# Side-chain chemistry in a minibinder for an anti-sigma factor antagonist

The site on this anti-sigma factor antagonist from Streptosporangiaceae posed a mixed chemical problem: leucines and valines on its helices lay beside loops carrying acidic, polar and aromatic groups. A binder had to cover nonpolar surface without stranding polar groups that would otherwise be solvated. All structures and binding effects described here were computed, and none was measured.

Target sequence: MAIPLEITVSDHQAASVVALAGELDIATGDVLRGAIRDLIQRGRVRLVVDASVLQFCDSYGLEALLEMHDTLREAGGSMCLAGVHGVLRLVLDVTGTETLKIRPTPAEALADVLVAPVRDVTMSERRERPALSGLA

Starting 69-residue minibinder: MEELLREAIEEFLRQSRGAPPEARQHYLGKFEEQLEFLIPVAKEAGLSEEEVREIFEEQLAGFLRKVAQ

This is the structural model for those sequences.
Amino acid sequence: MAIPLEITVSDHQAASVVALAGELDIATGDVLRGAIRDLIQRGRVRLVVDASVLQFCDSYGLEALLEMHDTLREAGGSMCLAGVHGVLRLVLDVTGTETLKIRPTPAEALADVLVAPVRDVTMSERRERPALSGLA
Amino acid sequence: MEELLREAIEEFLRQSRGAPPEARQHYLGKFEEQLEFLIPVAKEAGLSEEEVREIFEEQLAGFLRKVAQ
């Protein structure tokens, strides 16, 4: 029996905390994508993804996080992970540090995203086709 | 790095220890997915994939003996 992904969103000034509970994998990655795209549509582009009670993450889950990081950046915002632990923390320490910002706690991650500059969401100057962002 | 790897595996296994029986079985069934996720760490630590698998299987076997009673 699969443990679904549950997402709780709380607003903190200009930022929002997206708390993940359960499993982030190929079956639940679209739940994360939908929640973050919904926040972007509402103008919330400074996000902390709180993984402190996330019970499982695999390579498909990490791919979803990386995609959302790129989507937020394209929307002129930013993403910071908080509370990453276990296997995910170790993998990110070794392989993913240049892309995803990580802080030990949601409070520290909130500080990061609240001071980050909000960029112009016009991406046409830097991309002629979506395939360039996917490395063809 | 091997010690950090053992700690991460132990944490993964511990998450199912106090959970309902179906949650424990579910996490144990995800064993192979976690092993595949750890391969990049193995490369960085100078461990072979076989060595990482042996570490994971050793800790899994110990965990299963404790929960089987």
């Amino acid at each position: 029996m699969a443990i679904p992904l549950e997402i709780t969103v709380s607003d903190h000034q200009a930022a929002s905390v997206v708390a993940l509970a359960g499993e982030l994998d190929i079956a639940t990655g679209d739940v994360l994508r939908g929640a973050i795209r919904d926040l972007i549509q509402r103008g919330r582009v400074r996000l902390v993804v709180d993984a402190s009670v996330l019970q499982f993450c695999d390579s498909y889950g990490l791919e979803a996080l990386l995609e959302m990081h790129d989507t937020l950046r394209e929307a002129g915002g930013s993403m910071c992970l908080a509370g990453v632990h276990g296997v995910l923390r170790l993998v990110l320490d070794v392989t993913g540090t240049e892309t995803l910002k990580i802080r030990p706690t949601p409070a520290e991650a909130l500080a990061d995203v609240l001071v980050a500059p909000v960029r112009d969401v016009t991406m046409s100057e830097r991309r002629e086709r979506p395939a360039l962002s996917g490395l063809a | 790095m091997e010690e950090l790897l053992r700690e991460a595996i132990e944490e993964f296994l511990r998450q199912s220890r106090g959970a309902p029986p179906e949650a424990r079985q579910h996490y144990l069934g995800k064993f192979e997915e976690q092993l595949e996720f750890l391969i990049p760490v193995a490369k960085e630590a100078g461990l072979s994939e076989e060595e990482v698998r042996e570490i994971f299987e050793e800790q899994l076997a110990g965990f299963l003996r404790k929960v089987a009673q």

Each trial mutated the best design so far, called the reference, and was compared with it. Mutations always refer to the binder. The starting design could not be placed reliably on the target, so its contacts were unknown.

## Binder helix 2

Trial 1 introduced F37Y, adding a hydroxyl to an aromatic ring in helix 2. It came out behind in the prediction. The binding mode remained uncertain, leaving no contacts to explain the result.

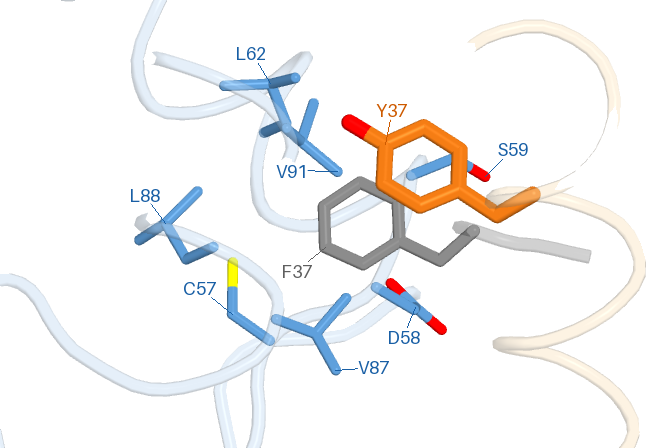
F37Y is shown with target C57, D58, S59, L62, V87, L88 and V91, with the old side chain gray, the new one orange and the target's residues blue. Only one of the repeated predictions is pictured each time, with dashes for its possible hydrogen bonds; the discussion ignores those that don't recur across predictions.

Trial 2 made Y27N/Q34F/F37Y/E44A, all in the same helix. The combination was computed to be unfavorable. It too lacked a dependable placement, and the starting design remained the reference.

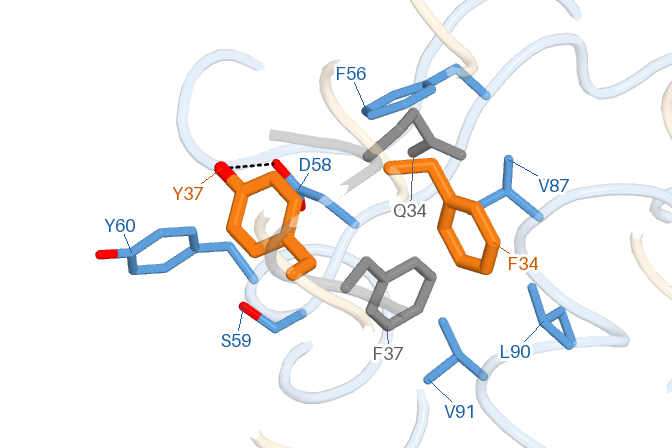
F37Y and Q34F are shown with target F56, D58, S59, Y60, V87, L90 and V91.

## The surface around target V87 and L90

Trial 3 tested L4E, replacing a helix 1 leucine whose contacts were undefined. The mutant came out ahead in the prediction and became the reference. It had a defined binding mode, with binder E4 against target L90. That contact did not readily explain the gain, since glutamate is not an obvious partner for leucine.

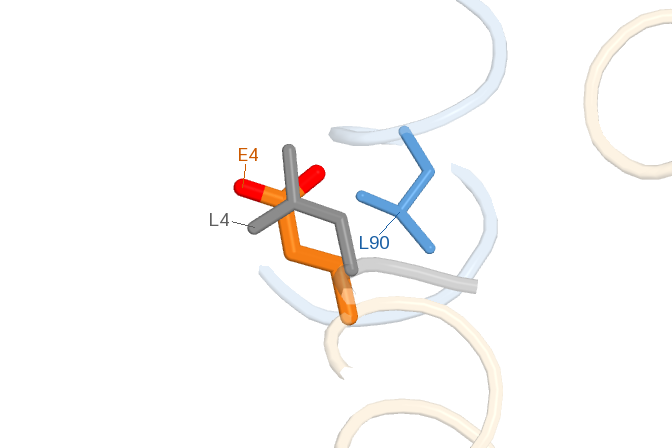
L4E is shown with target L90.

Trial 4 combined Q15S/L38Y/P40Q/V41Y. In the reference, binder Q15 touched target Q55, while binder L38, P40 and V41 lay against target V87, T95 and the L90/V91 pair, respectively. The set was computed to be strongly unfavorable. The complex was no longer well defined; the added tyrosines may have crowded the nonpolar surface, but no single mutation could be blamed.

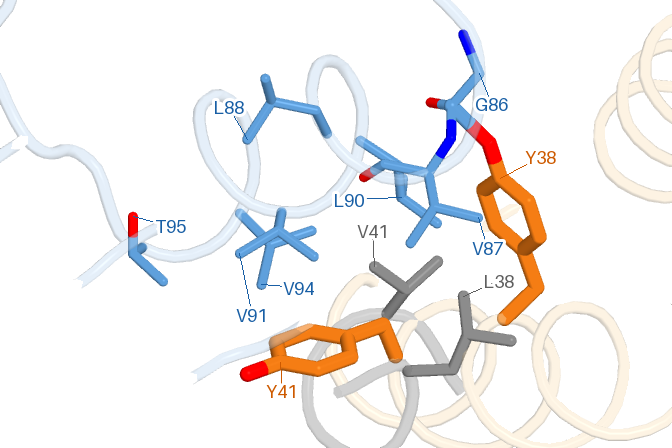
V41Y and L38Y are shown with target G86, V87, L88, L90, V91, V94 and T95.

Trial 5 made L38Y alone, enlarging the side chain that rested on target V87. The prediction put it behind the reference. Its placement was again unreliable, suggesting that this background did not readily accommodate the ring.

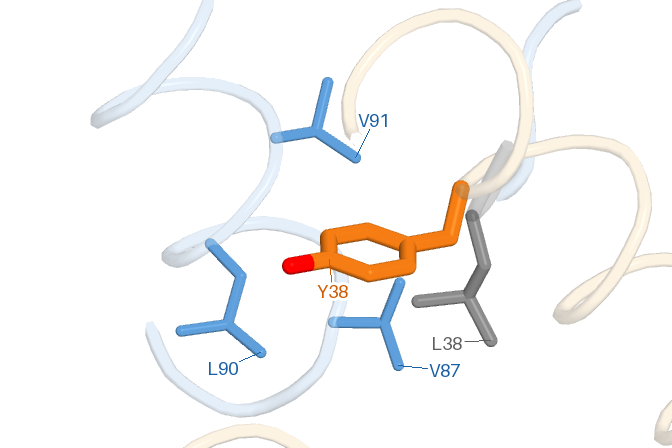
L38Y is shown with target V87, L90 and V91.

## Polar contacts along the rim

Trial 6 introduced R17E/K30R/L38Y/E44R. Binder R17 had formed a salt bridge with target E23 and a hydrogen bond with target Q55. Binder K30 had paired with target E23 and D25 and leaned on F56, while binder L38 and E44 touched target V87 and V94, respectively. This variant came out far ahead in the prediction, and all four mutations were carried forward.

Binder R30 kept the lysine's partners, Y38 reached both target V87 and L90, and R44 added a hydrogen bond to the backbone of target V94. Binder E17 had no persistent contact. Elsewhere, binder Q15 gained a hydrogen bond to the target Q55 backbone and Y27 met target I3, while binder F37, P40 and V41 lost their contacts with target V87, T95 and L90, respectively. The interface thus appeared to have shifted. No mutation could take sole credit, but L38Y, unfavorable alone, was evidently compatible with these companions.

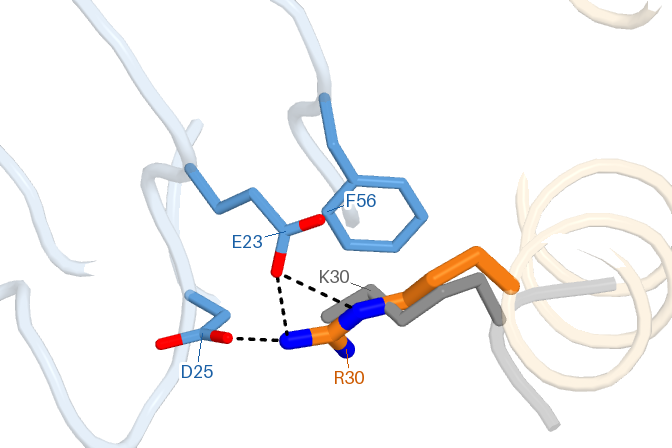
K30R is shown with target E23, D25 and F56.

Trial 7 made A8V/E11D/F12V/R44K. Binder A8 had sat against target G86, V87 and L90, E11 had hydrogen-bonded to target H85, F12 had touched target F56, and R44 had bonded to the target V94 backbone. Together the mutations were computed to be strongly unfavorable. No reliable binding mode remained. Extra bulk at position 8 and shorter reach at position 11 were plausible causes, although neither was isolated.

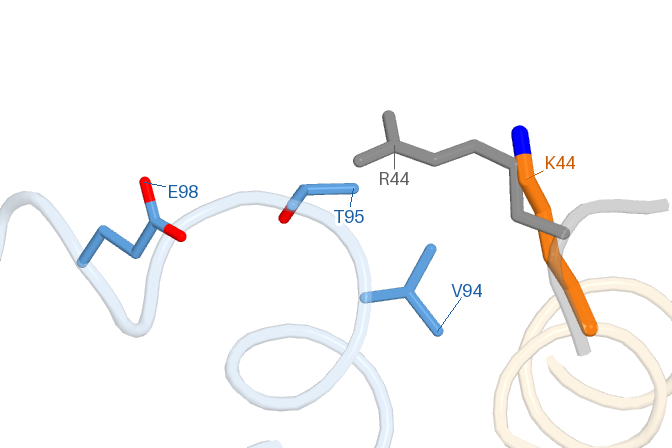
R44K is shown with target V94, T95 and E98.

Trial 8 tested Q15V/S16A. Binder Q15 lay against target Q55 and hydrogen-bonded to its backbone, whereas S16 had no lasting contact. The pair came out ahead in the prediction and entered the reference. Binder V15 still touched target Q55 without the hydrogen bond, A16 made no regular contact, and H26 gained one with target I3. The bond was apparently dispensable, and alanine may have stabilized helix 1, but the two contributions could not be separated.

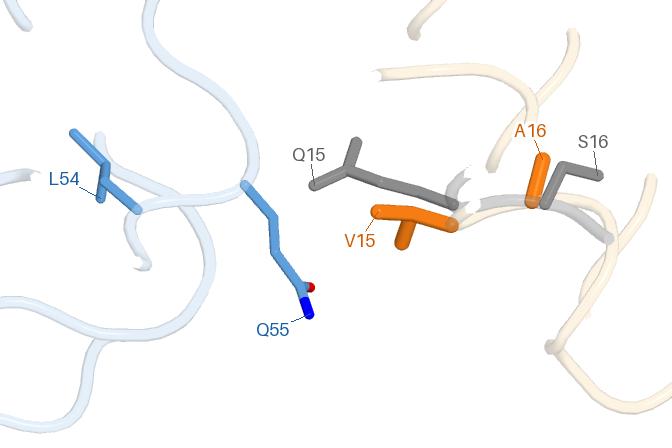
Q15V and S16A are shown with target L54 and Q55.

## The pocket beside target L62 and L88

Trial 9 combined R30M/F37W. Binder R30 had formed salt bridges with target E23 and D25 and touched F56, and binder F37 had occupied a pocket lined by target C57, D58, S59, L62, L88 and V91. The variant fell far behind in the prediction. Binder W37 kept those neighbors and added target V87. Binder M30 still touched target E23 and F56 but could not form salt bridges, and binder H26 lost target M1 and I3. The missing charge pairing probably contributed, and the effect of tryptophan itself remained unresolved.

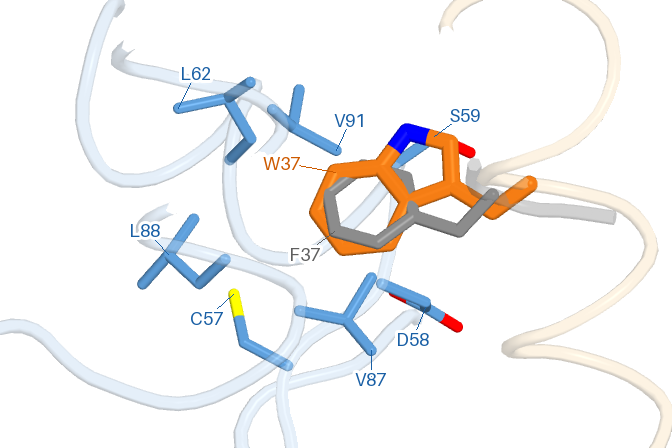
F37W is shown with target C57, D58, S59, L62, V87, L88 and V91.

Trial 10 changed only the residue in that pocket, through F37L. The mutation was computed to be strongly unfavorable. The binder could no longer be placed with confidence, suggesting that hydrophobicity was not enough and that the pocket suited the size and flat shape of a phenyl ring.

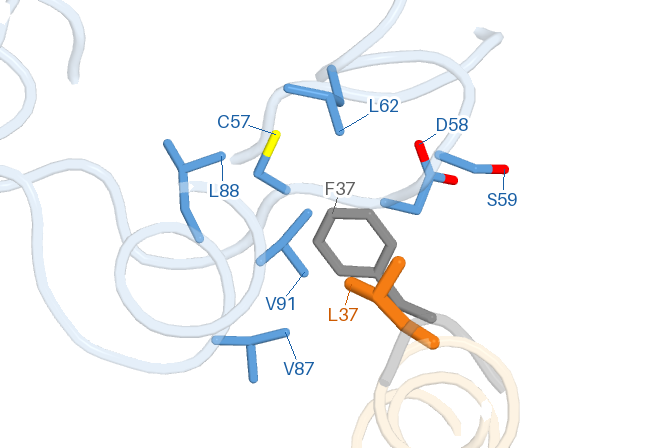
F37L is shown with target C57, D58, S59, L62, V87, L88 and V91.

Trial 11 introduced A23L/R30I/F37M/R44Q. Binder A23 had grazed target M1, R30 had paired with the target's acidic E23 and D25, F37 had filled the pocket, and R44 had rested on target V94. The prediction placed this set far behind. Binder L23 made fuller contact with target M1 and Q44 retained target V94, but I30 kept only target F56, and M37 traded target L62 for V87. Binder H26 again lost target M1 and I3. Lost salt bridges and poorer pocket filling were both likely contributors.

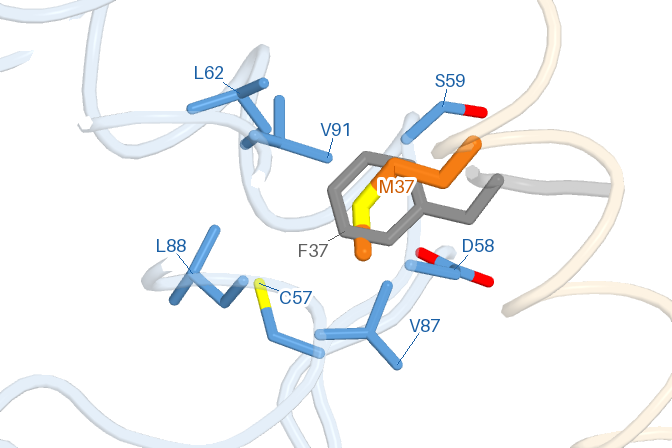
F37M is shown with target C57, D58, S59, L62, V87, L88 and V91.

## Contacts flanking the pocket

Trial 12 made Q34V/A45I. Binder Q34 had lain against target F56 and V87 and hydrogen-bonded to the backbone of target C57, while A45 only brushed target V94. This pair was computed to be strongly unfavorable. Binder V34 kept the nonpolar contacts but not the hydrogen bond, and I45 settled against target V94. An unpartnered backbone group may have outweighed the added packing, although the isoleucine could also have been costly.

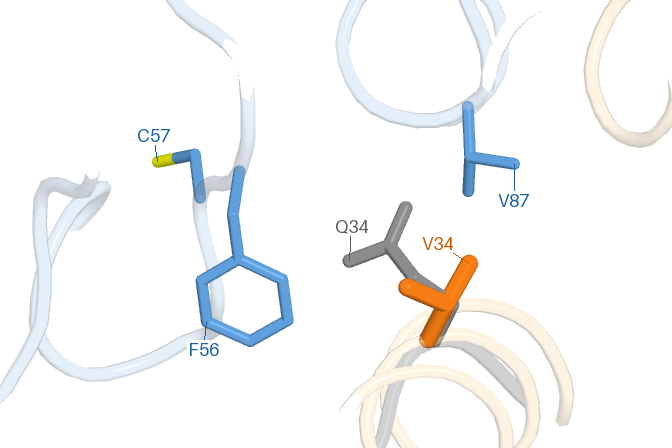
Q34V is shown with target F56, C57 and V87.

Trial 13 combined E11Q/V15A/E33G/A45L. Binder E11 had bonded to target H85, V15 had touched target Q55, and A45 had skimmed target V94. Binder E33 had rested on target F56, close to the like charge of target D58. The variant came out far behind in the prediction. Binder Q11 bonded to the target G86 backbone instead, L45 contacted target V94, and A15 and G33 scarcely reached their former partners. Any relief of repulsion was presumably outweighed by lost packing, the changed hydrogen bond or the tendency of glycine to destabilize helices.

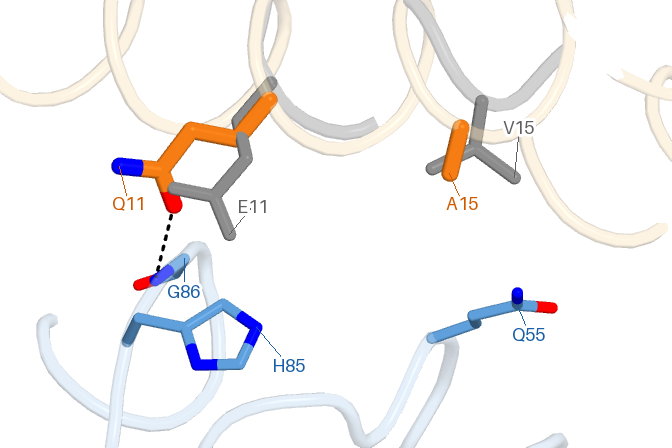
E11Q and V15A are shown with target Q55, H85 and G86.

## The loops at target E23 and H85

Trial 14 tested R30L alone, replacing the arginine that touched target F56 and formed salt bridges with target E23 and D25. It was computed to be strongly unfavorable. The binding mode became uncertain. Together with the methionine and isoleucine variants, this suggested that nonpolar contact could not substitute for a positive charge here.

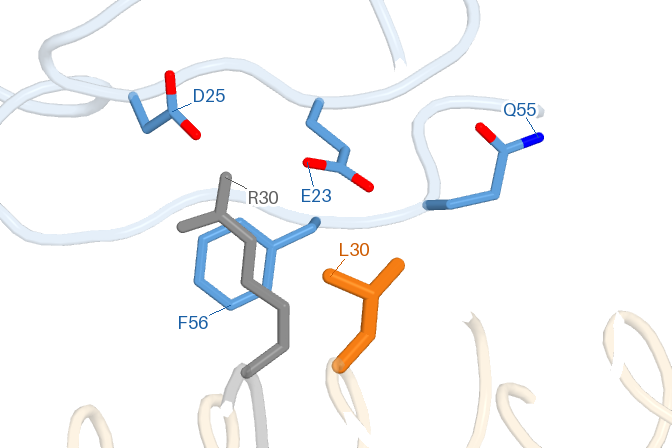
R30L is shown with target E23, D25, Q55 and F56.

Trial 15 made H26R/R30L, removing the same salt-bridging arginine and placing one a helical turn away. Binder H26 had touched target I3 and hydrogen-bonded to target E23 and the M1 backbone. This pair also finished far behind in the prediction. No dependable complex emerged, so the relocated charge apparently failed to compensate for the one at position 30.

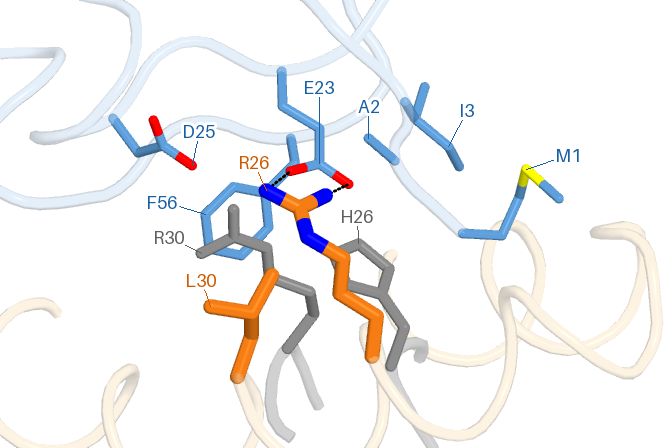
H26R and R30L are shown with target M1, A2, I3, E23, D25 and F56.

Trial 16 introduced A8K/E11M/F12L/A45I. Binder A8 had nestled against target G86, V87 and L90, and E11 had bonded to target H85. Binder F12 had only marginal contact with target Q55 and F56, as did A45 with target V94. The combination was computed to be strongly unfavorable. The binder's position was left unresolved. Lysine may have been too large for the alanine's space, and methionine could not replace the glutamate's hydrogen bond, but neither effect was tested alone.

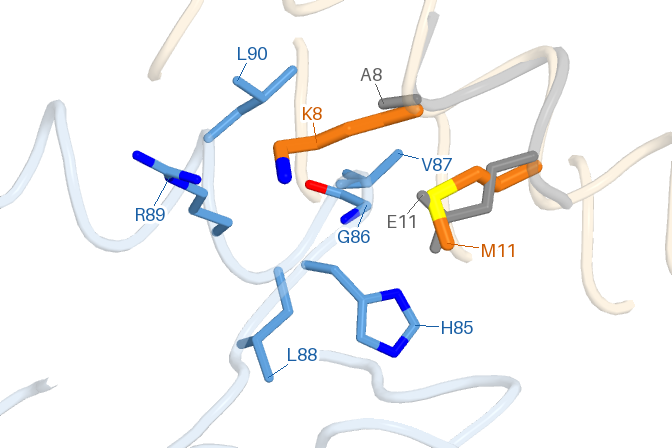
A8K and E11M are shown with target H85, G86, V87, L88, R89 and L90, with the variant laid onto the earlier design's pose.

## What the target wants from a binder

The best design was that of trial 8, carrying L4E/Q15V/S16A/R17E/K30R/L38Y/E44R. It came out far ahead of the start in the prediction and had a confidently modelled interface.

Final sequence: MEEELREAIEEFLRVAEGAPPEARQHYLGRFEEQLEFYIPVAKRAGLSEEEVREIFEEQLAGFLRKVAQ

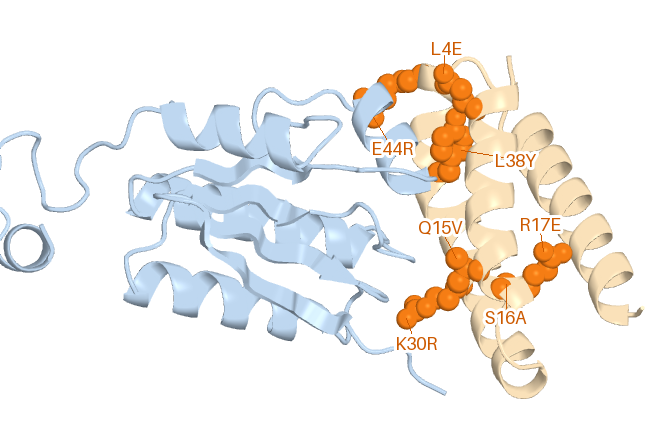
The whole final complex is shown with the target pale blue, the binder pale orange and the side chains that differ from the start as orange spheres.

The predictions most clearly favored two binder features, each supported by a single mutation: phenylalanine at position 37, in the pocket by target L62, L88 and V91, and a long, positively charged side chain at position 30, facing target E23 and D25. Both were already present in kind at the start, so they also needed suitable surroundings.

Evidence from combined mutations favored a small residue at binder position 8, glutamate at 11 for target H85, and glutamine at 34 for the target C57 backbone. In the final model, binder L5, Y38, V41 and R44 covered the nonpolar stretch from target V87 to V94, with tyrosine acceptable only in context. Binder V15, H26 and E33 met target Q55, the N-terminus with E23, and F56, respectively.

The predictions disfavored nonpolar residues at binder position 30 and leucine at 37. No variant with another replacement at 37, or with added bulk at 8 or 45, came out ahead. Extra hydrophobic contact was not predicted to compensate for giving up the salt bridges or the hydrogen bond to target C57.